The target is an acyl carrier protein from Cytobacillus, or possibly one domain of it: MDKKCISKKIDAVIKKELNLNDDFVLNHENNFVETLGLDSLMLVNLLVAFENDPLLQLNIAGLTYEDLENINTLTDYVLNQSKRS

The starting binder is an antibody Fv: VH: DVQLQESGPSLVKPSQTLSLTCSVTGDSITSGRWSWIRKFPGNRLEYMGYVNSGGGTYYNPSLKSRISITRDTSKNQYYLDLNSVTTEDTATYYCANLKKGYWGQGTLVTVSA VL: DIVLTQSPATLSVTPGNSVSLSCRASQSVVNFLHWYQQKSHESPRLLIKAASTLVSGIPSRFSGSGSGTDFTLSINSVETEDFGMYFCQQQFLPPFTFGGGTKLEIK

A model of the two together, with the target as the first chain:
């Protein structure tokens, strides 16, 4: 798994779900929930989109807020989620 | 074994800054997320904020103008500063790593003239 | 902020009986709901993480259920060591709010 490929996919899914322009710049170290002002429904929709994405296949059962803090932490979770059983 | 210990004054006057230290042994504060939580009289718990592994912070918006969380990685300590306190800030203050389930013993801070 | 409402505020029980404690969230927290026990003069102790996962070292008489907005902590055959305060906390949307607590006391 390529870490850069995963982080780019997460970035793209966020932008698609929130109707952001592809050129919109997200700093991958910033808390995207706070930066984007997400409410509960928006975050649920993002998690579902990550779960349904063929590359990401996010495992929500093992996810914690530490993993959701920013794009980089979520990338690390996705890379290691099969090891967290 | 991981241990967290709060230290600081037990009495602070209104308008002053409340300053607390959390000393961590058995784990590095550069790994994971390290939080401050307080418990008011009457059993109400409030999440105050955290410092993460990279030194980034989160603050509860209700406290954002008054709160600062910092760390010293060489001492393996992190700190709470709460400015401009009032008697409503009287509480037991806990440091914690919520993911690992570690909490300090708590320290009662009374704000009184 | 997501408000967590715990009920009942106080639950009196005879040791050996079973109880259920309720936590309701004002918005969905999916399964990011955690249960703590806090006895007098002690720090909170994590019992259940992610709605239903029993923490290592916690007795199997504790269990959690629910998702979304409605959550339950169950204690089968309450023991005298179980009396104290019980809090729920959501870790889905910051700030990570706590419920008002349920006091479990001896009948």
């Amino acid at each position: 798994m390529d870490k850069k490929c995963i982080s780019k996919k997460i970035d793209a899914v966020i932008k698609k779900e929130l109707n952001l322009n592809d050129d919109f710049v997200l700093n991958h170290e910033n808390n995207f929930v706070e930066t984007l002002g997400l409410d509960s429904l928006m975050l649920v929709n993002l998690l579902v989109a990550f779960e349904n994405d063929p590359l990401l296949q996010l495992n929500i059962a093992g996810l914690t807020y530490e993993d959701l803090e920013n794009i980089n932490t979520l990338t690390d979770y996705v890379l290691n989620q099969s090891k967290r059983s | 074994d991981v241990q967290l210990q709060e230290s600081g004054p037990s009495l602070v006057k209104p308008s002053q800054t409340l300053s607390l230290t959390c000393s961590v042994t058995g784990d590095s504060i550069t790994s994971g997320r390290w939080s401050w939580i307080r418990k008011f009289p009457g059993n109400r718990l409030e999440y105050m904020g955290y410092v993460n592994s990279g030194g980034g912070t989160y603050y509860n918006p209700s406290l954002k103008s008054r709160i600062s969380i910092t760390r010293d990685t060489s001492k393996n300590q992190y700190y709470l500063d709460l400015n401009s306190v009032t008697t409503e800030d009287t509480a037991t203050y806990y440091c914690a790593n919520l993911k690992k389930g570690y909490w300090g013993q708590g320290t009662l801070v009374t704000v009184s003239a | 902020d997501i408000v967590l409402t715990q009920s009942p505020a106080t639950l009196s029980v005879t040791p050996g009986n079973s109880v259920s404690l309720s936590c309701r969230a004002s918005q969905s927290v999916v399964n990011f709901l955690h249960w703590y026990q806090q006895k007098s003069h002690e720090s909170p102790r994590l019992l259940i993480k992610a709605a239903s996962t029993l923490v290592s070292g916690i007795p199997s008489r504790f269990s959690g259920s629910g998702s979304g907005t409605d959550f339950t902590l169950s204690i089968n055959s309450v023991e005298t060591e179980d009396f104290g305060m019980y809090f729920c906390q959501q870790q889905f949307l910051p700030p990570f709010t706590f419920g008002g607590g349920t006091k479990l006391e001896i009948k």

The site combines hydrophobic helix residues (Leu43, Val44, Leu47, Tyr65, Leu68) with acidic ones (Glu34, Glu66, Glu69) and loop residues such as Asp39, Leu63 and Thr64. The light chain covers mainly the hydrophobic part, while the heavy chain faces the glutamates.

Antibody residues carry H: or L: for the heavy or light chain and are numbered sequentially along each; target residues have no prefix. All structures and outcomes here are computed predictions, with no affinity measurements behind them. Each mutant is made from, and compared with, the best design so far, called the template.

## Mutant 1: L:F92M

L:Phe92 in CDR-L3 rests against Ser40, Leu43, Val44 and Leu47. With methionine here, the mutant ranks far lower. No reliable binding pose emerges, suggesting that a flexible chain cannot replace the flat ring on this helix face.

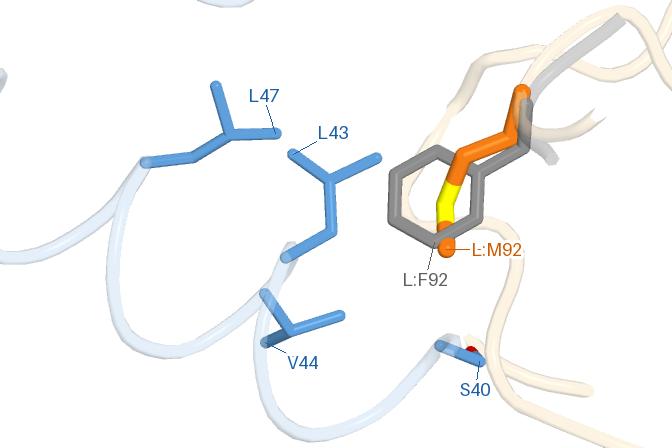
L:F92M beside Ser40, Leu43, Val44 and Leu47, with the old side chain gray, the new one orange and target residues blue. The close-ups each come from a single predicted structure, whose polar contacts are dashed; the text goes by what most predictions agree on, which may be fewer bonds.

## Mutant 2: L:F92E

Glutamate replaces the same ring beside Leu43, Val44 and Leu47. A much weaker binder is expected. The complex cannot be modelled with confidence, plausibly because burying a charge against hydrophobic residues is costly.

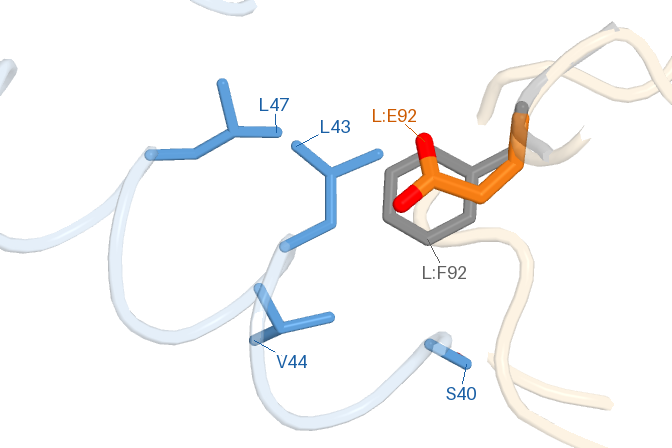
L:F92E overlaid on the template's pose, near Ser40, Leu43, Val44 and Leu47.

## Mutant 3: H:G32L

H:Gly32 in CDR-H1, which grazes Glu66, becomes leucine. The ranking hardly moves, and glycine stays. Leucine finds no consistent target contact, so its bulk apparently adds nothing.

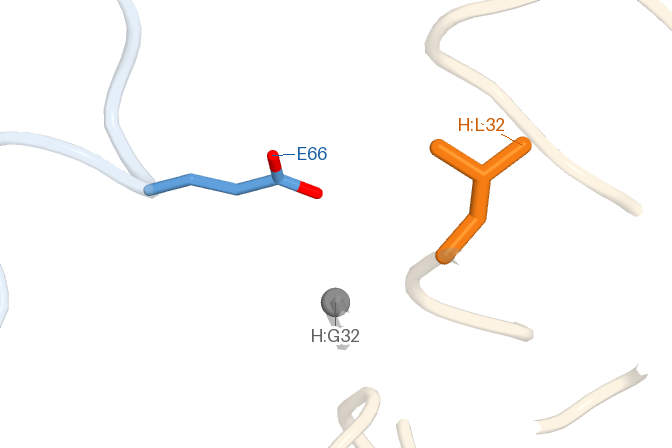
H:G32L near Glu66.

## Mutant 4: H:G56Y

H:Gly56 in CDR-H2 has no lasting contact with the target. The tyrosine mutant is superior by the score and becomes the template. Its ring lies against Asn31, probably extending the interface to a loop that glycine cannot reach.

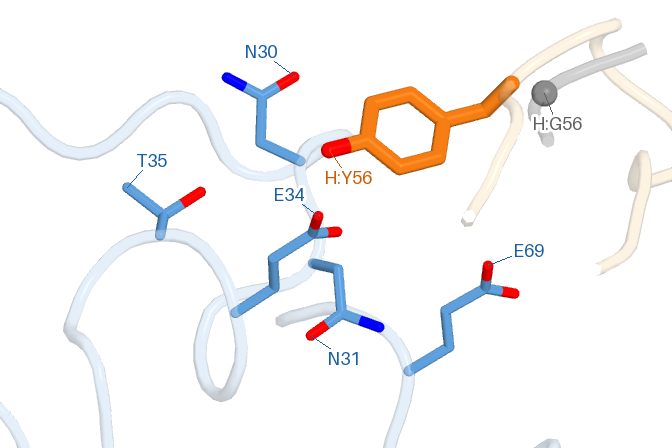
H:G56Y with Asn30, Asn31, Glu34, Thr35 and Glu69.

## Mutant 5: L:Q91G

L:Gln91 in CDR-L3 only brushes Tyr65. Changing it to glycine ranks far lower and leaves the pose uncertain. So light a contact does not explain the loss; glycine may loosen the loop carrying L:Phe92.

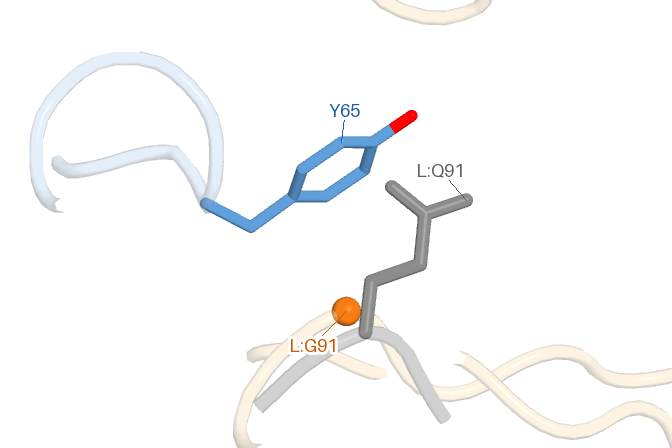
L:Q91G near Tyr65.

## Mutant 6: L:S28A

L:Ser28 in CDR-L1 makes a backbone hydrogen bond to Ser40. The alanine mutant is expected to be a stronger binder, and the mutation joins H:G56Y in the template. The bond persists, so the hydroxyl seems dispensable, but the contacts do not explain the gain.

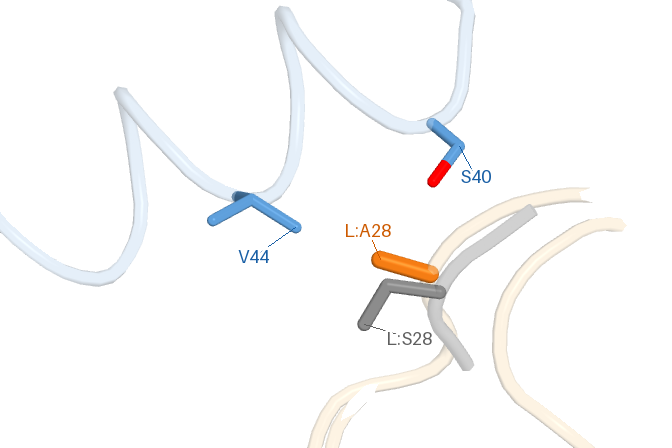
L:S28A beside Ser40 and Val44.

## Mutant 7: L:F92I

Isoleucine takes the place of L:Phe92 against Ser40, Leu43, Val44 and Leu47. This mutant is markedly inferior by the score. It has no dependable pose, which suggests that hydrophobicity is insufficient without the ring's size and shape.

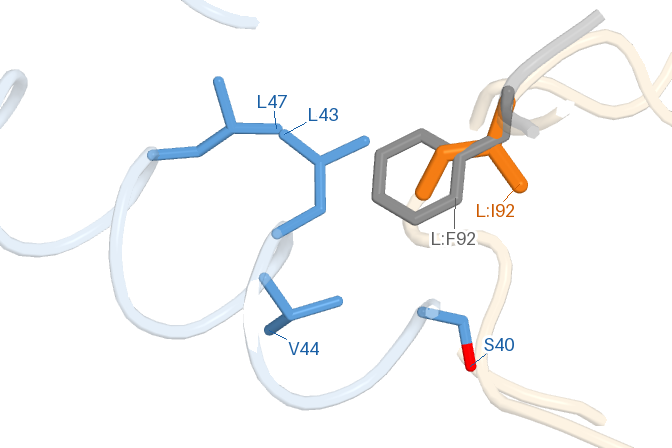
L:F92I with Ser40, Leu43, Val44 and Leu47.

## Mutant 8: L:F32Y

L:Phe32 in CDR-L1 nestles against Leu63, Thr64 and Leu68, and tyrosine adds a hydroxyl to its ring. Predicted binding is much weaker, with no trustworthy pose. The hydroxyl may lack room or a hydrogen-bond partner in this largely nonpolar spot.

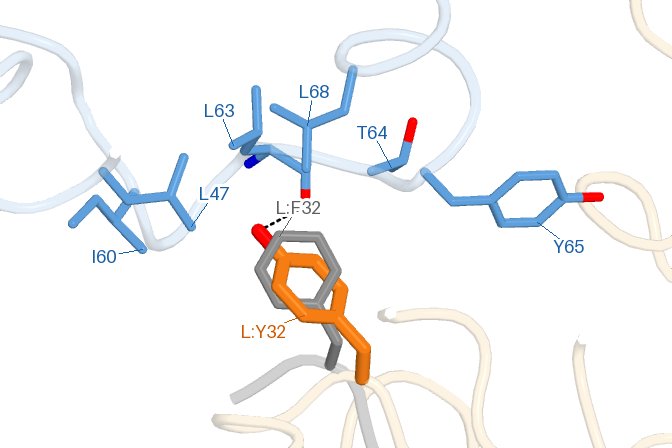
L:F32Y among Leu47, Ile60, Leu63, Thr64, Tyr65 and Leu68.

## Mutant 9: H:Y56L

Leucine replaces H:Tyr56, which in this model of the template only skims Glu29. The mutant ranks lower. Leucine skims Glu29 too, so the contacts leave the difference unexplained, though a purely nonpolar side chain may suit this polar edge less well.

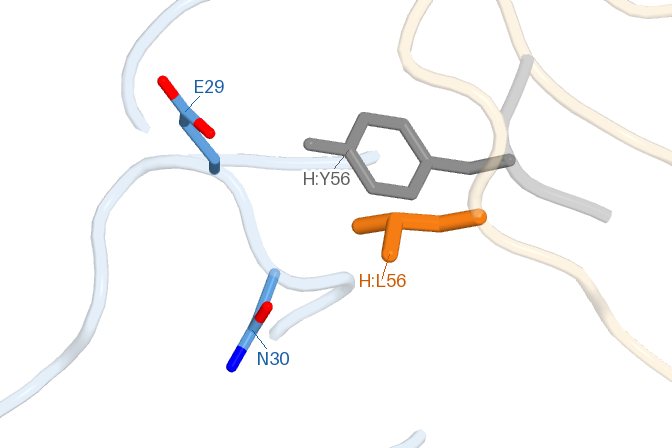
H:Y56L near Glu29 and Asn30.

## Mutant 10: L:V30L

L:Val30 in CDR-L1 lightly touches Val44, Leu47 and Ile60. Lengthening it to leucine gives a mutant far inferior by the score. Leucine does press against Val44, but its extra bulk may disturb the fit of neighbouring side chains.

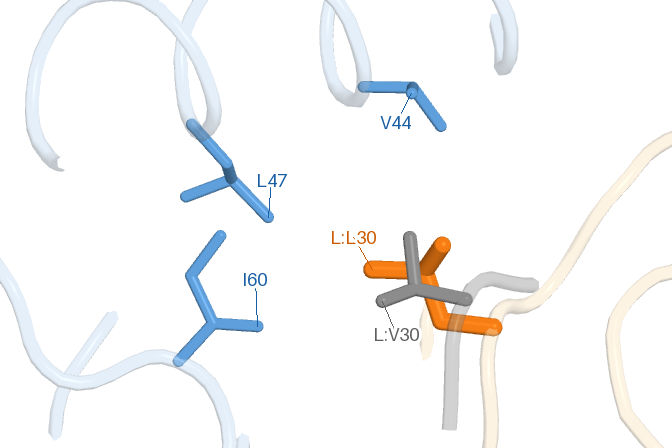
L:V30L with Val44, Leu47 and Ile60.

## Mutant 11: H:R33L

H:Arg33 in CDR-H1 lies against Tyr65, Glu66 and Glu69 and forms a salt bridge with Glu69. With leucine instead, the mutant ranks far higher and becomes the template. Leucine keeps contact with Glu66 while giving up the salt bridge. Possibly that bridge does not repay the cost of stripping water from arginine, and a compact side chain fits more easily.

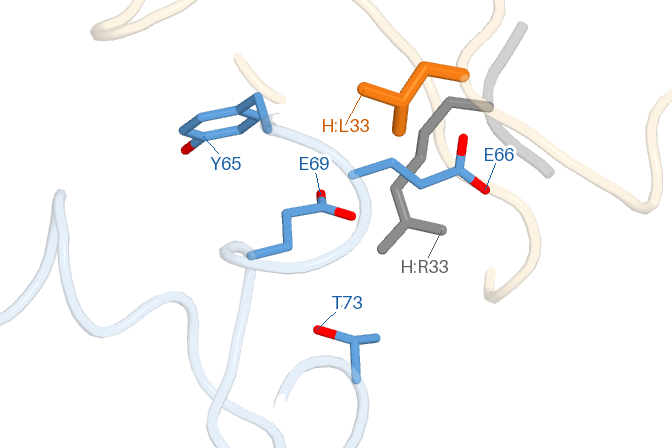
H:R33L with Tyr65, Glu66, Glu69 and Thr73.

## Mutant 12: L:L93F

L:Leu93 in CDR-L3 contacts Asp39, Ser40 and Leu43. Phenylalanine here ranks about level and is not adopted. The ring meets Val33, Leu38, Asp39 and Ser40, while Tyr65 gains contact with H:Leu33 and a hydrogen bond with H:Tyr50. At Ser40, L:Gln27 trades packing for a hydrogen bond, and the L:Ala28 backbone bond disappears. Gains and losses seem to cancel.

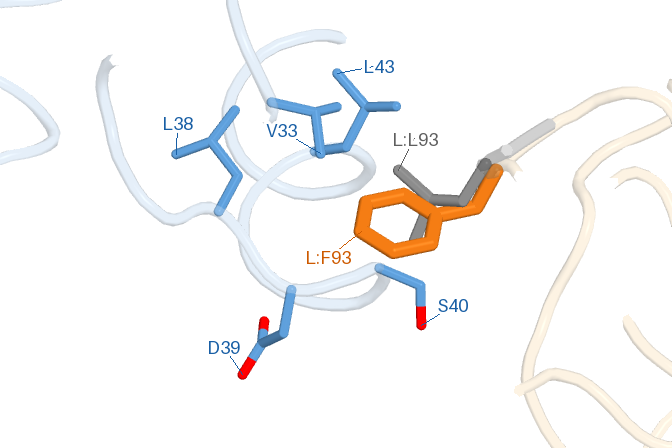
L:L93F among Val33, Leu38, Asp39, Ser40 and Leu43.

## Mutant 13: L:L93R

The same leucine, beside Asp39, Ser40 and Leu43, becomes arginine. The mutant is expected to be a weaker binder. Arginine lies along Asp39 and hydrogen-bonds to the Leu38 backbone. Elsewhere, H:Leu33 gains Tyr65 contact and a backbone hydrogen bond to Glu66, and H:Tyr50 hydrogen-bonds to Tyr65. These additions apparently fail to offset bringing a charge to the border of the hydrophobic patch.

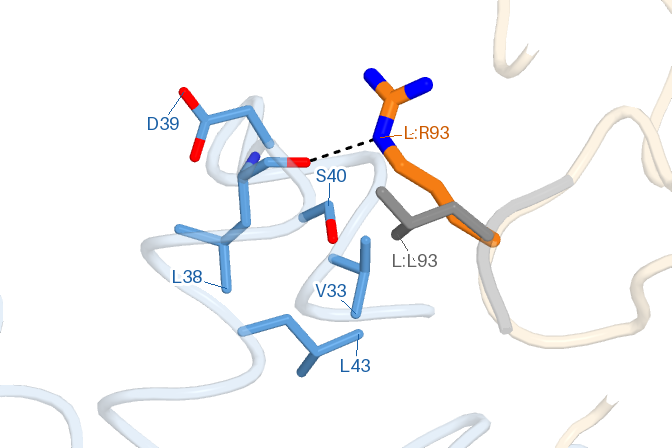
L:L93R among Val33, Leu38, Asp39, Ser40 and Leu43.

## Mutant 14: L:F92V

L:Phe92, spanning Ser40, Leu43, Val44 and Leu47, is shortened to valine. The ranking drops steeply. Valine only grazes Leu43 and Tyr65, and L:Phe32 loses its contact with Thr64. Valine is probably too small to cover the patch.

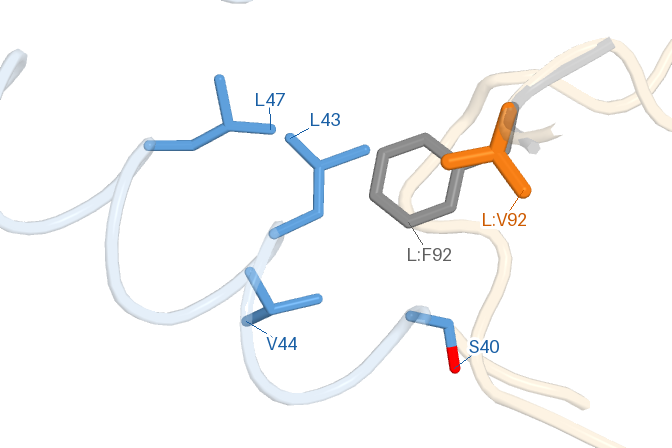
L:F92V with Ser40, Leu43, Val44 and Leu47.

## Mutant 15: H:K99N

H:Lys99 in CDR-H3 forms a salt bridge with Glu66. Asparagine leaves predicted binding about the same, so lysine stays. The amide hydrogen-bonds to Glu66 and sits against Thr64, suggesting that a neutral polar partner serves as well as a charged one.

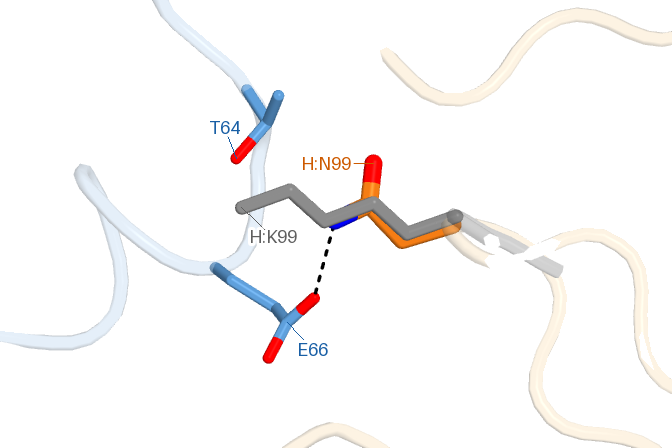
H:K99N beside Thr64 and Glu66.

## Mutant 16: H:L33V

H:Leu33, in contact with Glu66, becomes valine. The two are comparable by the score, and leucine is kept. Valine touches Tyr65 and Glu66 and makes a backbone hydrogen bond to the latter. Tyr65 gains contacts with H:Leu98 and L:Gln91 and a backbone bond with H:Lys99, but loses H:Tyr50 and L:Pro94; H:Asn52 no longer rests against Glu69. The interface seems to rearrange without net benefit.

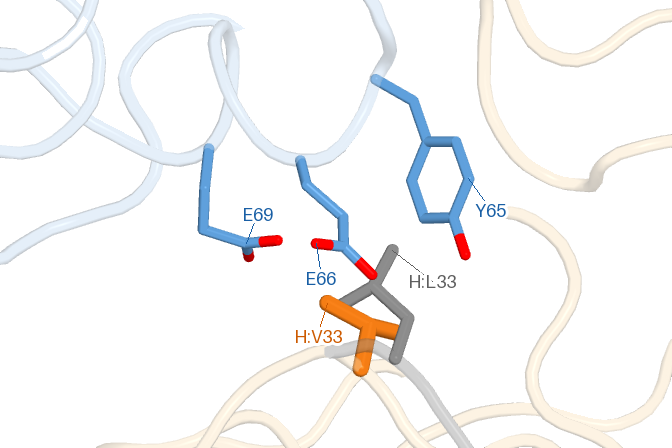
H:L33V with Tyr65, Glu66 and Glu69.

## Mutant 17: L:F92N

Asparagine replaces L:Phe92 over Ser40, Leu43, Val44 and Leu47. The mutant ranks far below the template, and its placement on the target is unresolved. A small polar amide likely supplies neither the area nor the hydrophobicity of the ring.

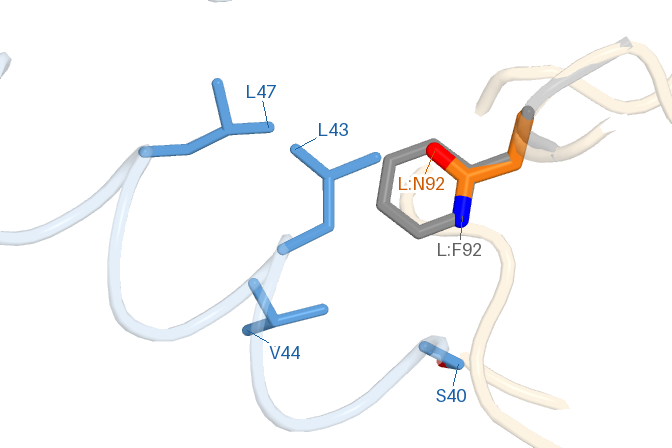
L:F92N overlaid on the template's pose, near Ser40, Leu43, Val44 and Leu47.

## Mutant 18: H:Y56R

In the current template, H:Tyr56 leans on Asn31 and hydrogen-bonds to Glu34. Arginine ranks about equally, so tyrosine remains. The arginine forms a salt bridge with Glu29 and hydrogen-bonds to its backbone and to Asn30, while Tyr65 gains H:Leu33 contact and an H:Tyr50 hydrogen bond. This edge appears to accept different long side chains that can form hydrogen bonds.

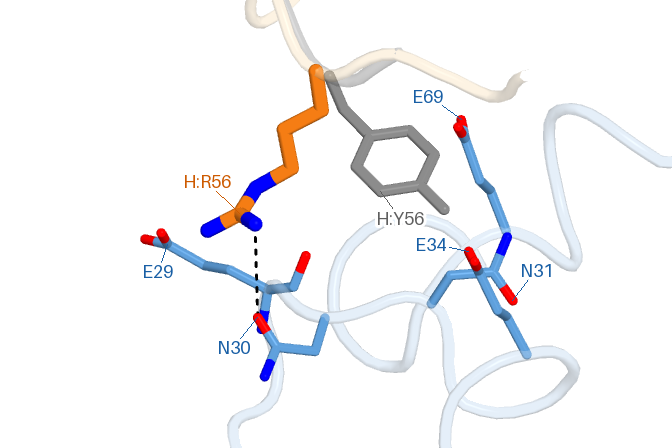
H:Y56R with Glu29, Asn30, Asn31, Glu34 and Glu69.

## What the predictions favor

The best design carries H:R33L/H:G56Y/L:S28A, ranks far higher than the start and has a confidently predicted interface: VH: DVQLQESGPSLVKPSQTLSLTCSVTGDSITSGLWSWIRKFPGNRLEYMGYVNSGGYTYYNPSLKSRISITRDTSKNQYYLDLNSVTTEDTATYYCANLKKGYWGQGTLVTVSA VL: DIVLTQSPATLSVTPGNSVSLSCRASQAVVNFLHWYQQKSHESPRLLIKAASTLVSGIPSRFSGSGSGTDFTLSINSVETEDFGMYFCQQQFLPPFTFGGGTKLEIK

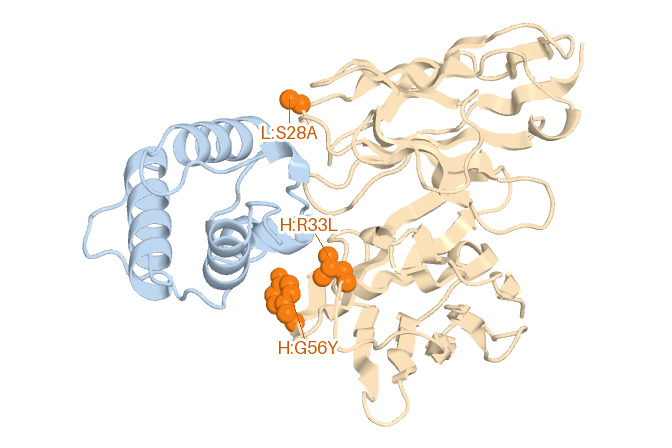
The final complex, with the target pale blue, the binder pale orange and the side chains of H:R33L/H:G56Y/L:S28A as orange spheres.

The predictions favor an aromatic core on the light chain: L:Phe92 on Leu43, Val44 and Leu47, and L:Phe32 on Leu63, Thr64 and Leu68. Beside it, L:93 suits a hydrophobic leucine or phenylalanine, and alanine is preferred to serine at L:28. L:Pro94 and L:Phe96 rest on Tyr65, and H:Tyr50 and H:Asn52 hydrogen-bond to Glu69, although no mutant tests these residues.

On the heavy chain, the models prefer a compact nonpolar leucine or valine at H:33, despite the nearby glutamates. H:56 does best with a long hydrogen-bonding side chain such as tyrosine or arginine, and H:99 can engage Glu66 with lysine or asparagine.

They disfavor aliphatic or polar replacements for L:Phe92, a hydroxyl on L:Phe32, leucine at L:30 or H:56, glycine at L:91, and arginine at H:33 or L:93. Even on this acidic target, a good fit appears to matter more than positive charge.